# Reading a nanobody interface on a CcdB family protein

The nanobody studied here covers a surface of a CcdB family protein built from an acidic loop near the N-terminus, a partly hydrophobic patch of strands and loops, and a largely helical stretch carrying more acidic side chains.

Target: MKQGSIFRRPDNEEYPYFVIAQSGQLEDLNTRVIIPFVRWRPSLPGMSKINPGIMIDGERYILMTQLIQTVYLHELDENDFHSYRPEMRDIIVSAVDFLVTGS

Starting nanobody: EVQLVESGGGVVQPGGSLRLSCAASGFTFSSRAMYWYRQAAGIERELIASILRSGSTYYVKSVKGRFTISRDNSENTMYLQMNSLRAEDTGLYYCATRVYSAPLLNGPLHWGQGTLVTVSS

Backbone model:
């Protein structure tokens, strides 16, 4: 479960994906820090610096960095793995830096 | 309303076996991870086993190799087969699941009422 791995949440229509935000340097932990995506819609508030957009399977999703949360590794179902997105590292780092520092 | 009902607890000698059941209703059982917790007197509930939607299982070290979690999605039922029981396994056994509130992926646990397992020498 490396940083930038995107997982499906098939029973959650509003938050159908999340990404592993945790650094590979911490892979020995039994926990993983994750950030969910929301499906983009016109009624969403204007995007902030902590809510970058990405395309997943041709549809737009918004990273909800303020909803960062921790799950146990044993709660992650490998059959829900969708894709590995290495470009998410820089996106995650930038969003989390702004969330915690304002810069 | 989410309901979880445990059954199958009882008194058993050390080395014996018990099979617990958890009947579930009020949610889509097949779409949820399910958990067994136990609580000995005077201590907090502890996770002992989990089974994911896919059927993938996890066990804590103290029960791994002795306990087997399983699920039957057609019956909305989870099981815990407990073998080689020890006095330290005595306690209330709870089934649990998470019913998410968007946006949380790890919402609060819903609990059954528990079934008592007593392992006495």
């Amino acid at each position: 479960m490396k940083q930038g791995s995107i997982f499906r949440r098939p029973d959650n229509e509003e938050y159908p994906y999340f990404v592993i935000a945790q650094s590979g340097q911490l892979e020995d932990l039994n926990t993983r820090v994750i950030i969910p995506f929301v499906r983009w819609r016109p009624s969403l508030p204007g995007m902030s610096k902590i809510n970058p957009g990405i395309m997943i399977d041709g549809e737009r999703y918004i990273l909800m960095t303020q909803l960062i949360q921790t799950v146990y590794l044993h709660e992650l179902d490998e059959n829900d793995f969708h894709s590995y997105r290495p470009e998410m590292r820089d996106i995650i780092v930038s969003a989390v830096d702004f969330l915690v520092t304002g810069s | 309303e989410v309901q979880l009902v445990e059954s199958g607890g009882g008194v058993v000698q050390p080395g014996g076996s018990l099979r617990l059941s958890c009947a579930a209703s009020g949610f889509t059982f097949s779409s949820r991870a399910m958990y067994w917790y136990r609580q000995a007197a005077g201590i907090e509930r502890e996770l002992i086993a989990s089974i994911l939607r896919s059927g993938s299982t996890y066990y804590v070290k103290s029960v791994k190799g002795r306990f087997t979690i399983s699920r039957d999605n057609s019956e909305n039922t989870m099981y815990l087969q407990m073998n080689s029981l020890r006095a330290e396994d005595t306690g209330l056994y709870y089934c649990a699941t998470r019913v998410y509130s968007a946006p949380l992926l790890n919402g609060p646990l819903h609990w059954g009422q528990g079934t008592l397992v007593t392992v006495s020498s």

Every structure and binding outcome below is predicted by a computer model of the interface, not measured. Residues are numbered sequentially along each chain, without an antibody scheme. Each mutant is made from, and compared with, the incumbent: the best nanobody so far.

## 1. Position 32

What does tyrosine in place of Arg32, in CDR1, do?

Prediction: Computed binding goes down. Arg32 forms a salt bridge with the target's Asp11, which a neutral ring cannot reproduce. That loss is the likely cause, though the mutant's pose is uncertain.

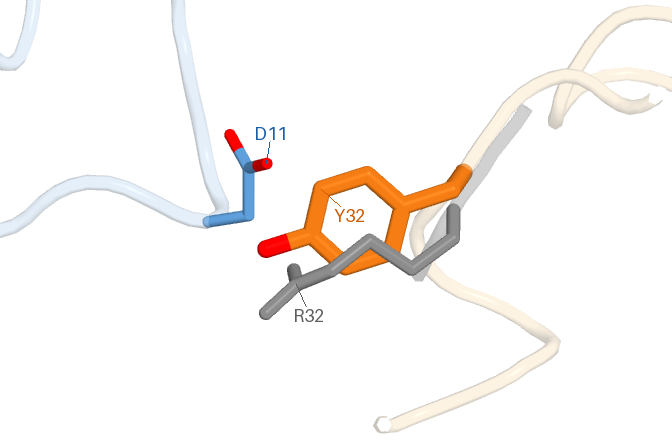
Tyrosine (orange) in place of Arg32 (gray), with the target's Asp11 (blue). Dashes in these pictures mark polar contacts in a single prediction; a bond that most other predictions lack is treated as absent in the text.

## 2. Position 31

Does glycine in place of Ser31, also in CDR1, matter?

Prediction: The modelled interface is about as good as before. Either residue only grazes the target's Asp11, and a new contact between binder Tyr100 and target Asn12 brings no evident benefit. Ser31 stays.

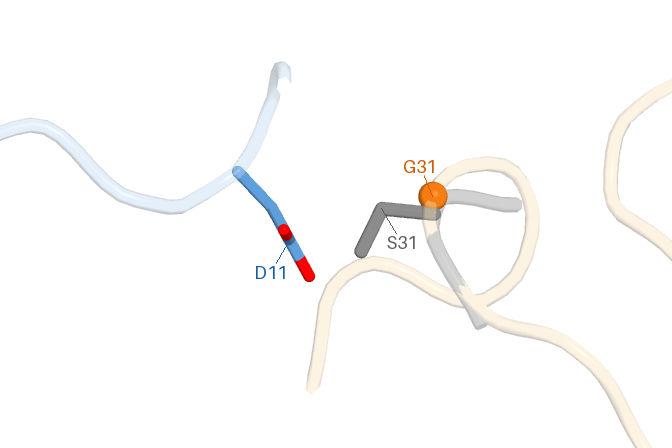
Glycine in place of Ser31, with target Asp11.

## 3. Position 54

How does asparagine in place of Ser54, in CDR2, fare?

Prediction: Predicted binding is weaker. Serine hydrogen-bonds to the target's Asp77 through both backbone and side chain, and rests against its Asn79. The mutant cannot be placed reliably; perhaps the longer amide fits this spot poorly.

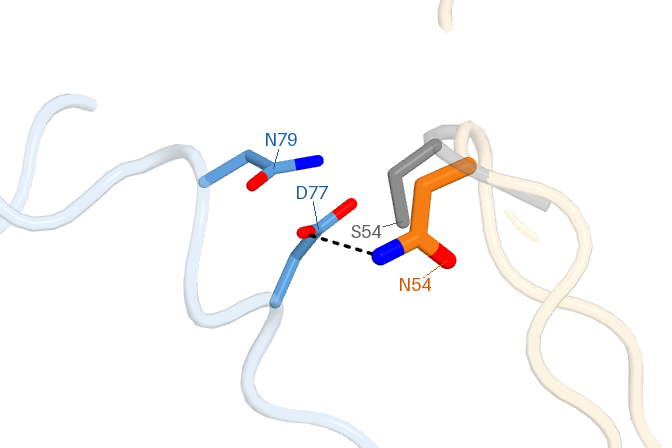
Asparagine in place of Ser54, with target Asp77 and Asn79.

## 4. Positions 52 and 54

What follows from tryptophan in place of Leu52 together with histidine in place of Ser54?

Prediction: The modelled interface deteriorates sharply, leaving no dependable pose. Leu52 lies against the target's Glu75 and Asp77, beside the serine's hydrogen bonds. Two rings may crowd CDR2, but their separate shares are unknown.

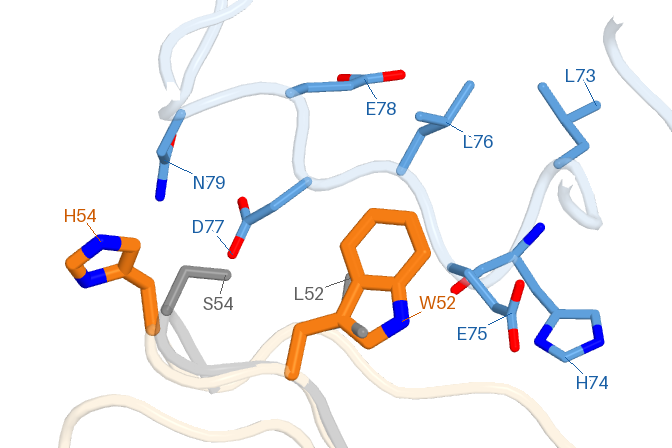
Tryptophan and histidine in place of Leu52 and Ser54, laid onto the incumbent's pose, with target Leu73 through Asn79.

## 5. Position 58

What happens with threonine in place of Tyr58, in CDR2?

Prediction: Computed binding goes down. The tyrosine leans on the target's His74, and threonine is probably too short to do the same, although its placement is unresolved.

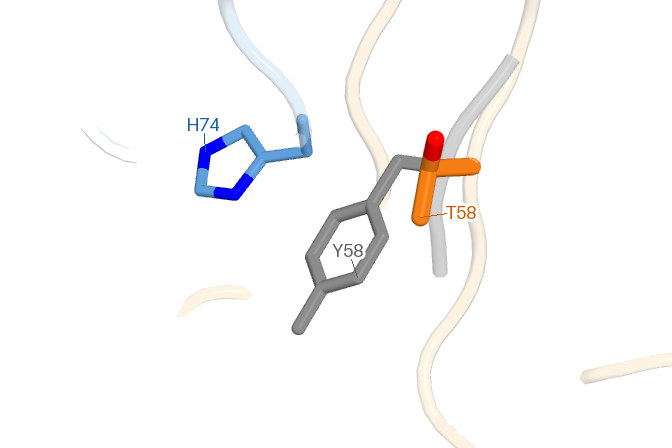
Threonine in place of Tyr58, with target His74.

## 6. Position 53

How does CDR2 respond to tyrosine in place of Arg53?

Prediction: Predicted binding is much weaker. Arginine both touches the target's Pro10 and makes a salt bridge with its Asp80. No clear binding mode emerges for the mutant, plausibly because tyrosine offers bulk without the charge.

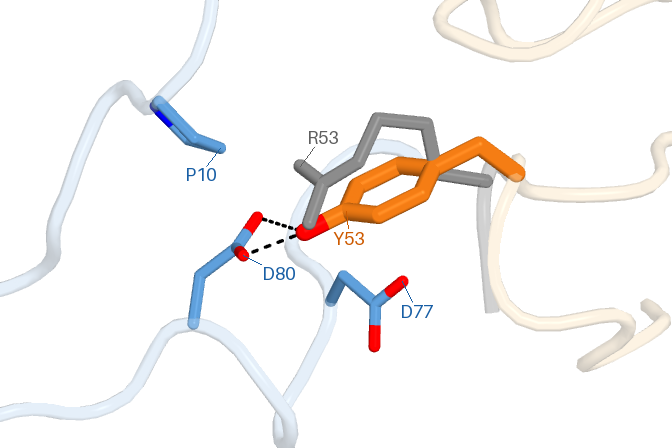
Tyrosine in place of Arg53, with target Pro10, Asp77 and Asp80.

## 7. Position 102

What is the effect of serine in place of Ala102, in CDR3?

Prediction: The modelled interface improves, and this mutant becomes the incumbent. Alanine sits against target Tyr15, whereas serine makes backbone hydrogen bonds to target Arg9 and Asn12. Binder Tyr100 also gains a backbone bond to Asn12, and binder Leu104 meets target Gln69. Because the new bonds use the backbone, serine may act by settling the loop's shape.

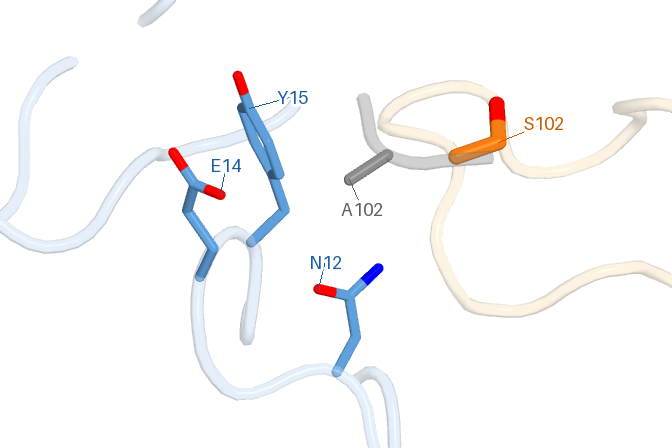
Serine in place of Ala102, with target Asn12, Glu14 and Tyr15.

## 8. Position 100

What does glutamine in place of Tyr100 do in the same loop?

Prediction: Computed binding holds about level, so Tyr100 remains. Glutamine keeps the backbone bond to target Asn12 and the contact with Asp11, trading contact with target Pro10 for a hydrogen bond to the Asp11 backbone. The changes may cancel.

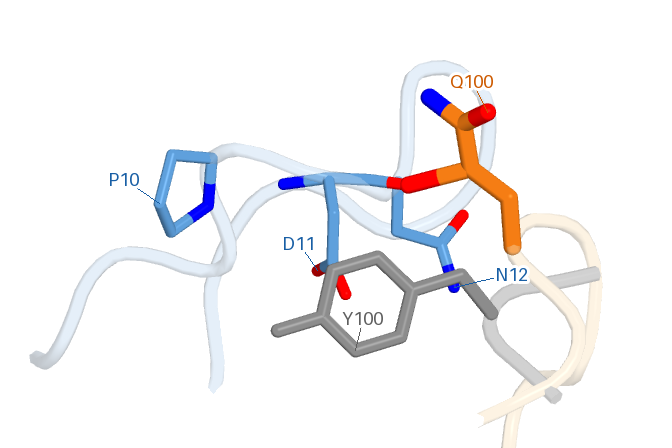
Glutamine in place of Tyr100, with target Pro10, Asp11 and Asn12.

## 9. Position 98

How does tryptophan in place of Arg98, early in CDR3, fare?

Prediction: Predicted binding is far weaker. A salt bridge with target Glu75 gives way to a glancing touch, suggesting that charge matters here. Binder Leu52 also loses Glu75, binder Asn106 loses target Val71, and Tyr100 now rests on target Asn12 without its backbone bond.

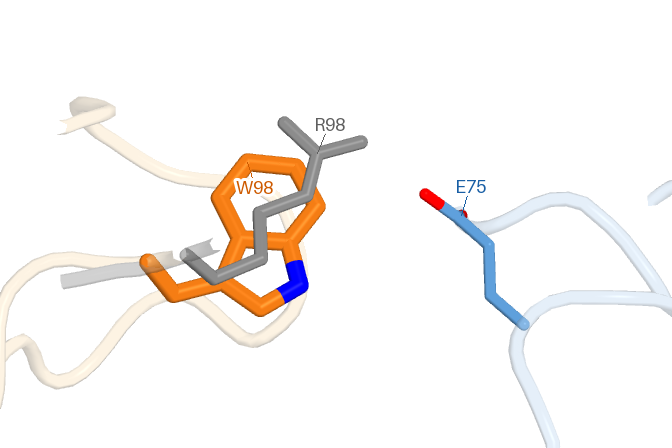
Tryptophan in place of Arg98, with target Glu75.

## 10. Position 58

What about asparagine in place of Tyr58?

Prediction: Computed binding goes down steeply, and the complex has no trustworthy arrangement. Like threonine, asparagine lacks a broad aromatic face, which seems to be what suits the target's His74.

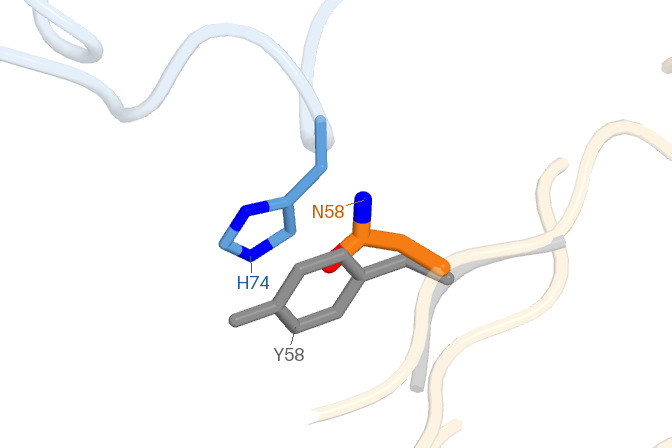
Asparagine in place of Tyr58, with target His74.

## 11. Position 54

What does arginine in place of Ser54 bring?

Prediction: The modelled interface deteriorates severely, with no settled pose. A positive charge might seem to suit the target's Asp77, but so long a side chain probably cannot preserve serine's close hydrogen bonds.

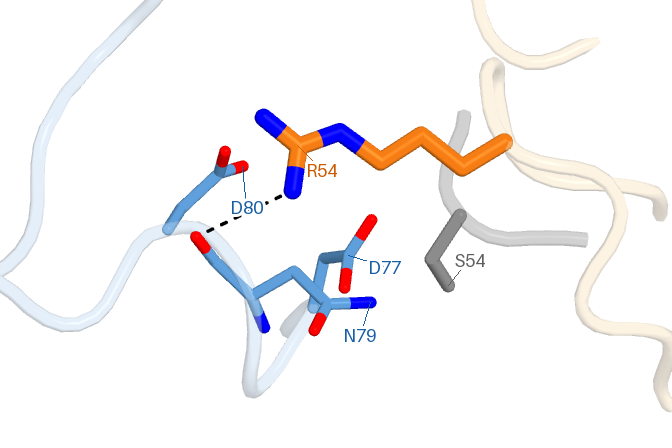
Arginine in place of Ser54, with target Asp77, Asn79 and Asp80.

## 12. Position 103

How does CDR3 respond to tryptophan in place of Pro103?

Prediction: Predicted binding is weaker. Tryptophan keeps proline's contacts with target Arg9, Tyr15 and Leu67, and adds a backbone bond to Gln69. However, binder Arg53 and Tyr100 lose backbone bonds to target Asp77 and Asn12 respectively, and binder Leu104 leaves Gln69. Fitting the large ring may displace other parts of the nanobody.

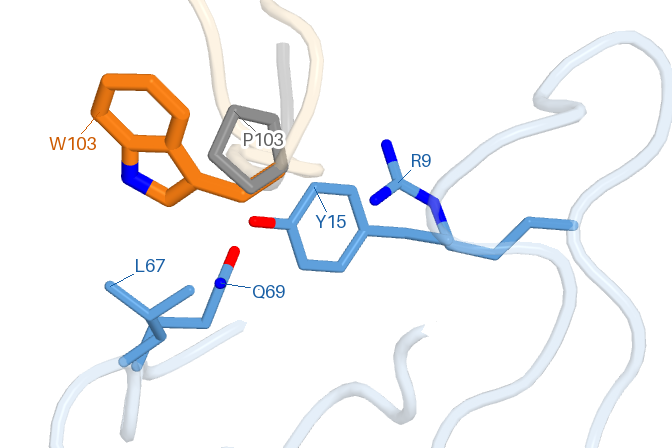
Tryptophan in place of Pro103, with target Arg9, Tyr15, Leu67 and Gln69.

## 13. Positions 54 and 104

What results from glutamate in place of Ser54 plus valine in place of Leu104?

Prediction: Computed binding goes down heavily, and the pose becomes uncertain. Glutamate could repel target Asp77. Valine could disturb the leucine's packing against target Gln69 or its backbone bond to Arg9. Neither substitution can be blamed alone.

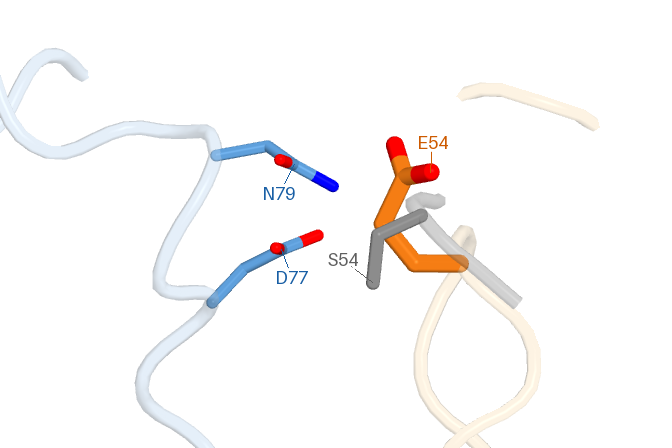
Glutamate in place of Ser54, with target Asp77 and Asn79.

## 14. Position 103

What happens with asparagine in place of Pro103?

Prediction: The modelled interface deteriorates greatly. Proline lies against target Tyr15 and Leu67, while the mutant finds no reliable fit. A polar amide is presumably a poor partner for these largely nonpolar side chains.

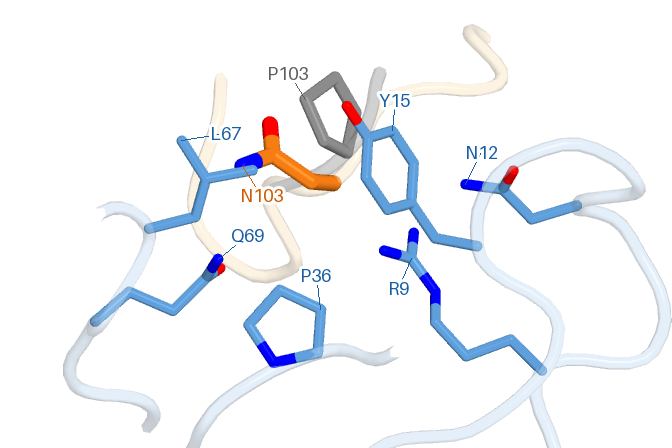
Asparagine in place of Pro103, with target residues including Arg9, Tyr15, Leu67 and Gln69.

## 15. Position 101

How does asparagine in place of Ser101, in CDR3, fare?

Prediction: Predicted binding is stronger. Serine has no lasting contact with the target, whereas asparagine hydrogen-bonds to the backbone of target Glu13 and Glu14. The amide's extra reach appears to outweigh the loss of Tyr100's backbone bond to target Asn12. Asn101 joins Ser102 in the incumbent.

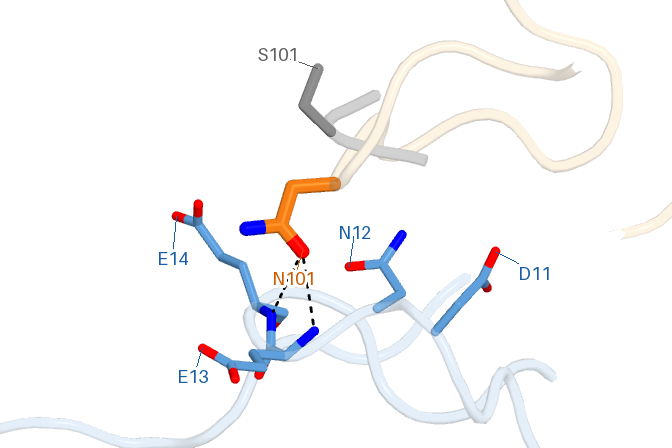
Asparagine in place of Ser101, with target Asp11 through Glu14.

## 16. Positions 103 and 104

What follows from alanine in place of Pro103 with tryptophan in place of Leu104?

Prediction: Computed binding goes up, and both substitutions are carried forward. Alanine retains backbone bonds to target Arg9 and Gln69 and contact with Tyr15, but gives up Leu67. Tryptophan takes over that target leucine while keeping its predecessor's contacts with Arg9 and Gln69, and binder Leu105 gains packing against Arg9. The small and large side chains may complement each other, but neither is tested alone.

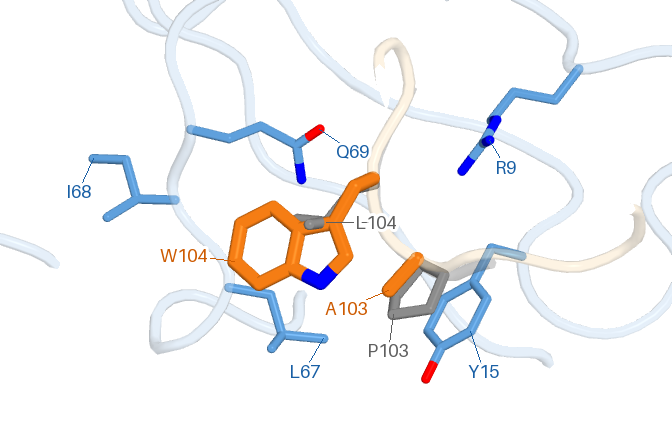
Alanine and tryptophan in place of Pro103 and Leu104, with target Arg9, Tyr15 and Leu67 through Gln69.

## 17. Position 101

What is the effect of tyrosine in place of Asn101?

Prediction: Predicted binding is much weaker. The ring lies against target Asp11 and Asn12, abandoning the bonds and packing with Glu13 and Glu14. Binder Ser31 gains a hydrogen bond to Asp11, while binder Arg53 loses target Pro10. As with serine here, the missing bonds to the target backbone are the likely weakness.

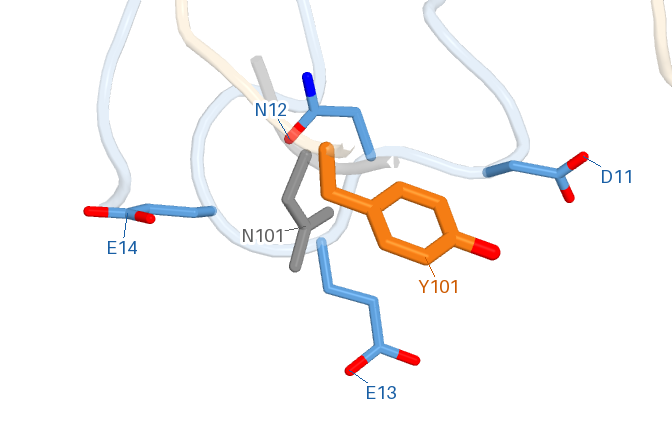
Tyrosine in place of Asn101, with target Asp11 through Glu14.

## 18. Position 54

What does histidine in place of Ser54 do on its own?

Prediction: The modelled interface deteriorates. Histidine still hydrogen-bonds to target Asp77 and touches Asn79, but the backbone bond to Asp77 disappears, and binder Leu52 parts from target Glu75. The ring may hold CDR2 away from the surface.

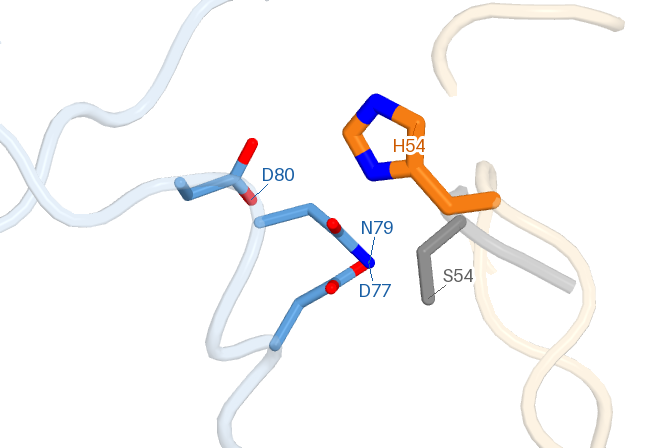
Histidine in place of Ser54, with target Asp77, Asn79 and Asp80.

## What this target wants from a binder

The best design overall is mutant 16, carrying Asn101, Ser102, Ala103 and Trp104. Its predicted binding is far stronger than the starting nanobody's, and its interface is modelled with confidence.

Final nanobody: EVQLVESGGGVVQPGGSLRLSCAASGFTFSSRAMYWYRQAAGIERELIASILRSGSTYYVKSVKGRFTISRDNSENTMYLQMNSLRAEDTGLYYCATRVYNSAWLNGPLHWGQGTLVTVSS

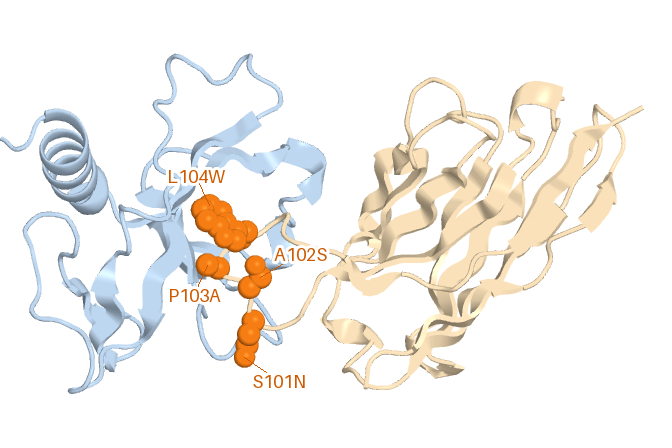
The final complex, with the target pale blue, the nanobody pale orange and the side chains that differ from the start as orange spheres.

The predictions favor arginines at binder positions 32, 53 and 98, paired with the target's Asp11, Asp80 and Glu75 respectively. In CDR2 they also favor a small serine at 54 to bond with target Asp77 and an aromatic ring at 58 against target His74, with Leu52 packing alongside.

In CDR3, they favor asparagine at 101 to reach the acidic loop's backbone, serine at 102, and a compact nonpolar residue at 103 paired with tryptophan at 104 over target Leu67 and Gln69. Binder Leu105, never varied, nestles against target Arg9, Phe18, Ile34 and Val71. Binder positions 31 and 100 each tolerate the one substitution tried.

The predictions argue against trading the interface arginines or Asn101 for aromatic rings, enlarging Ser54 whatever the charge, shrinking Tyr58, and putting a bulky or polar side chain at 103.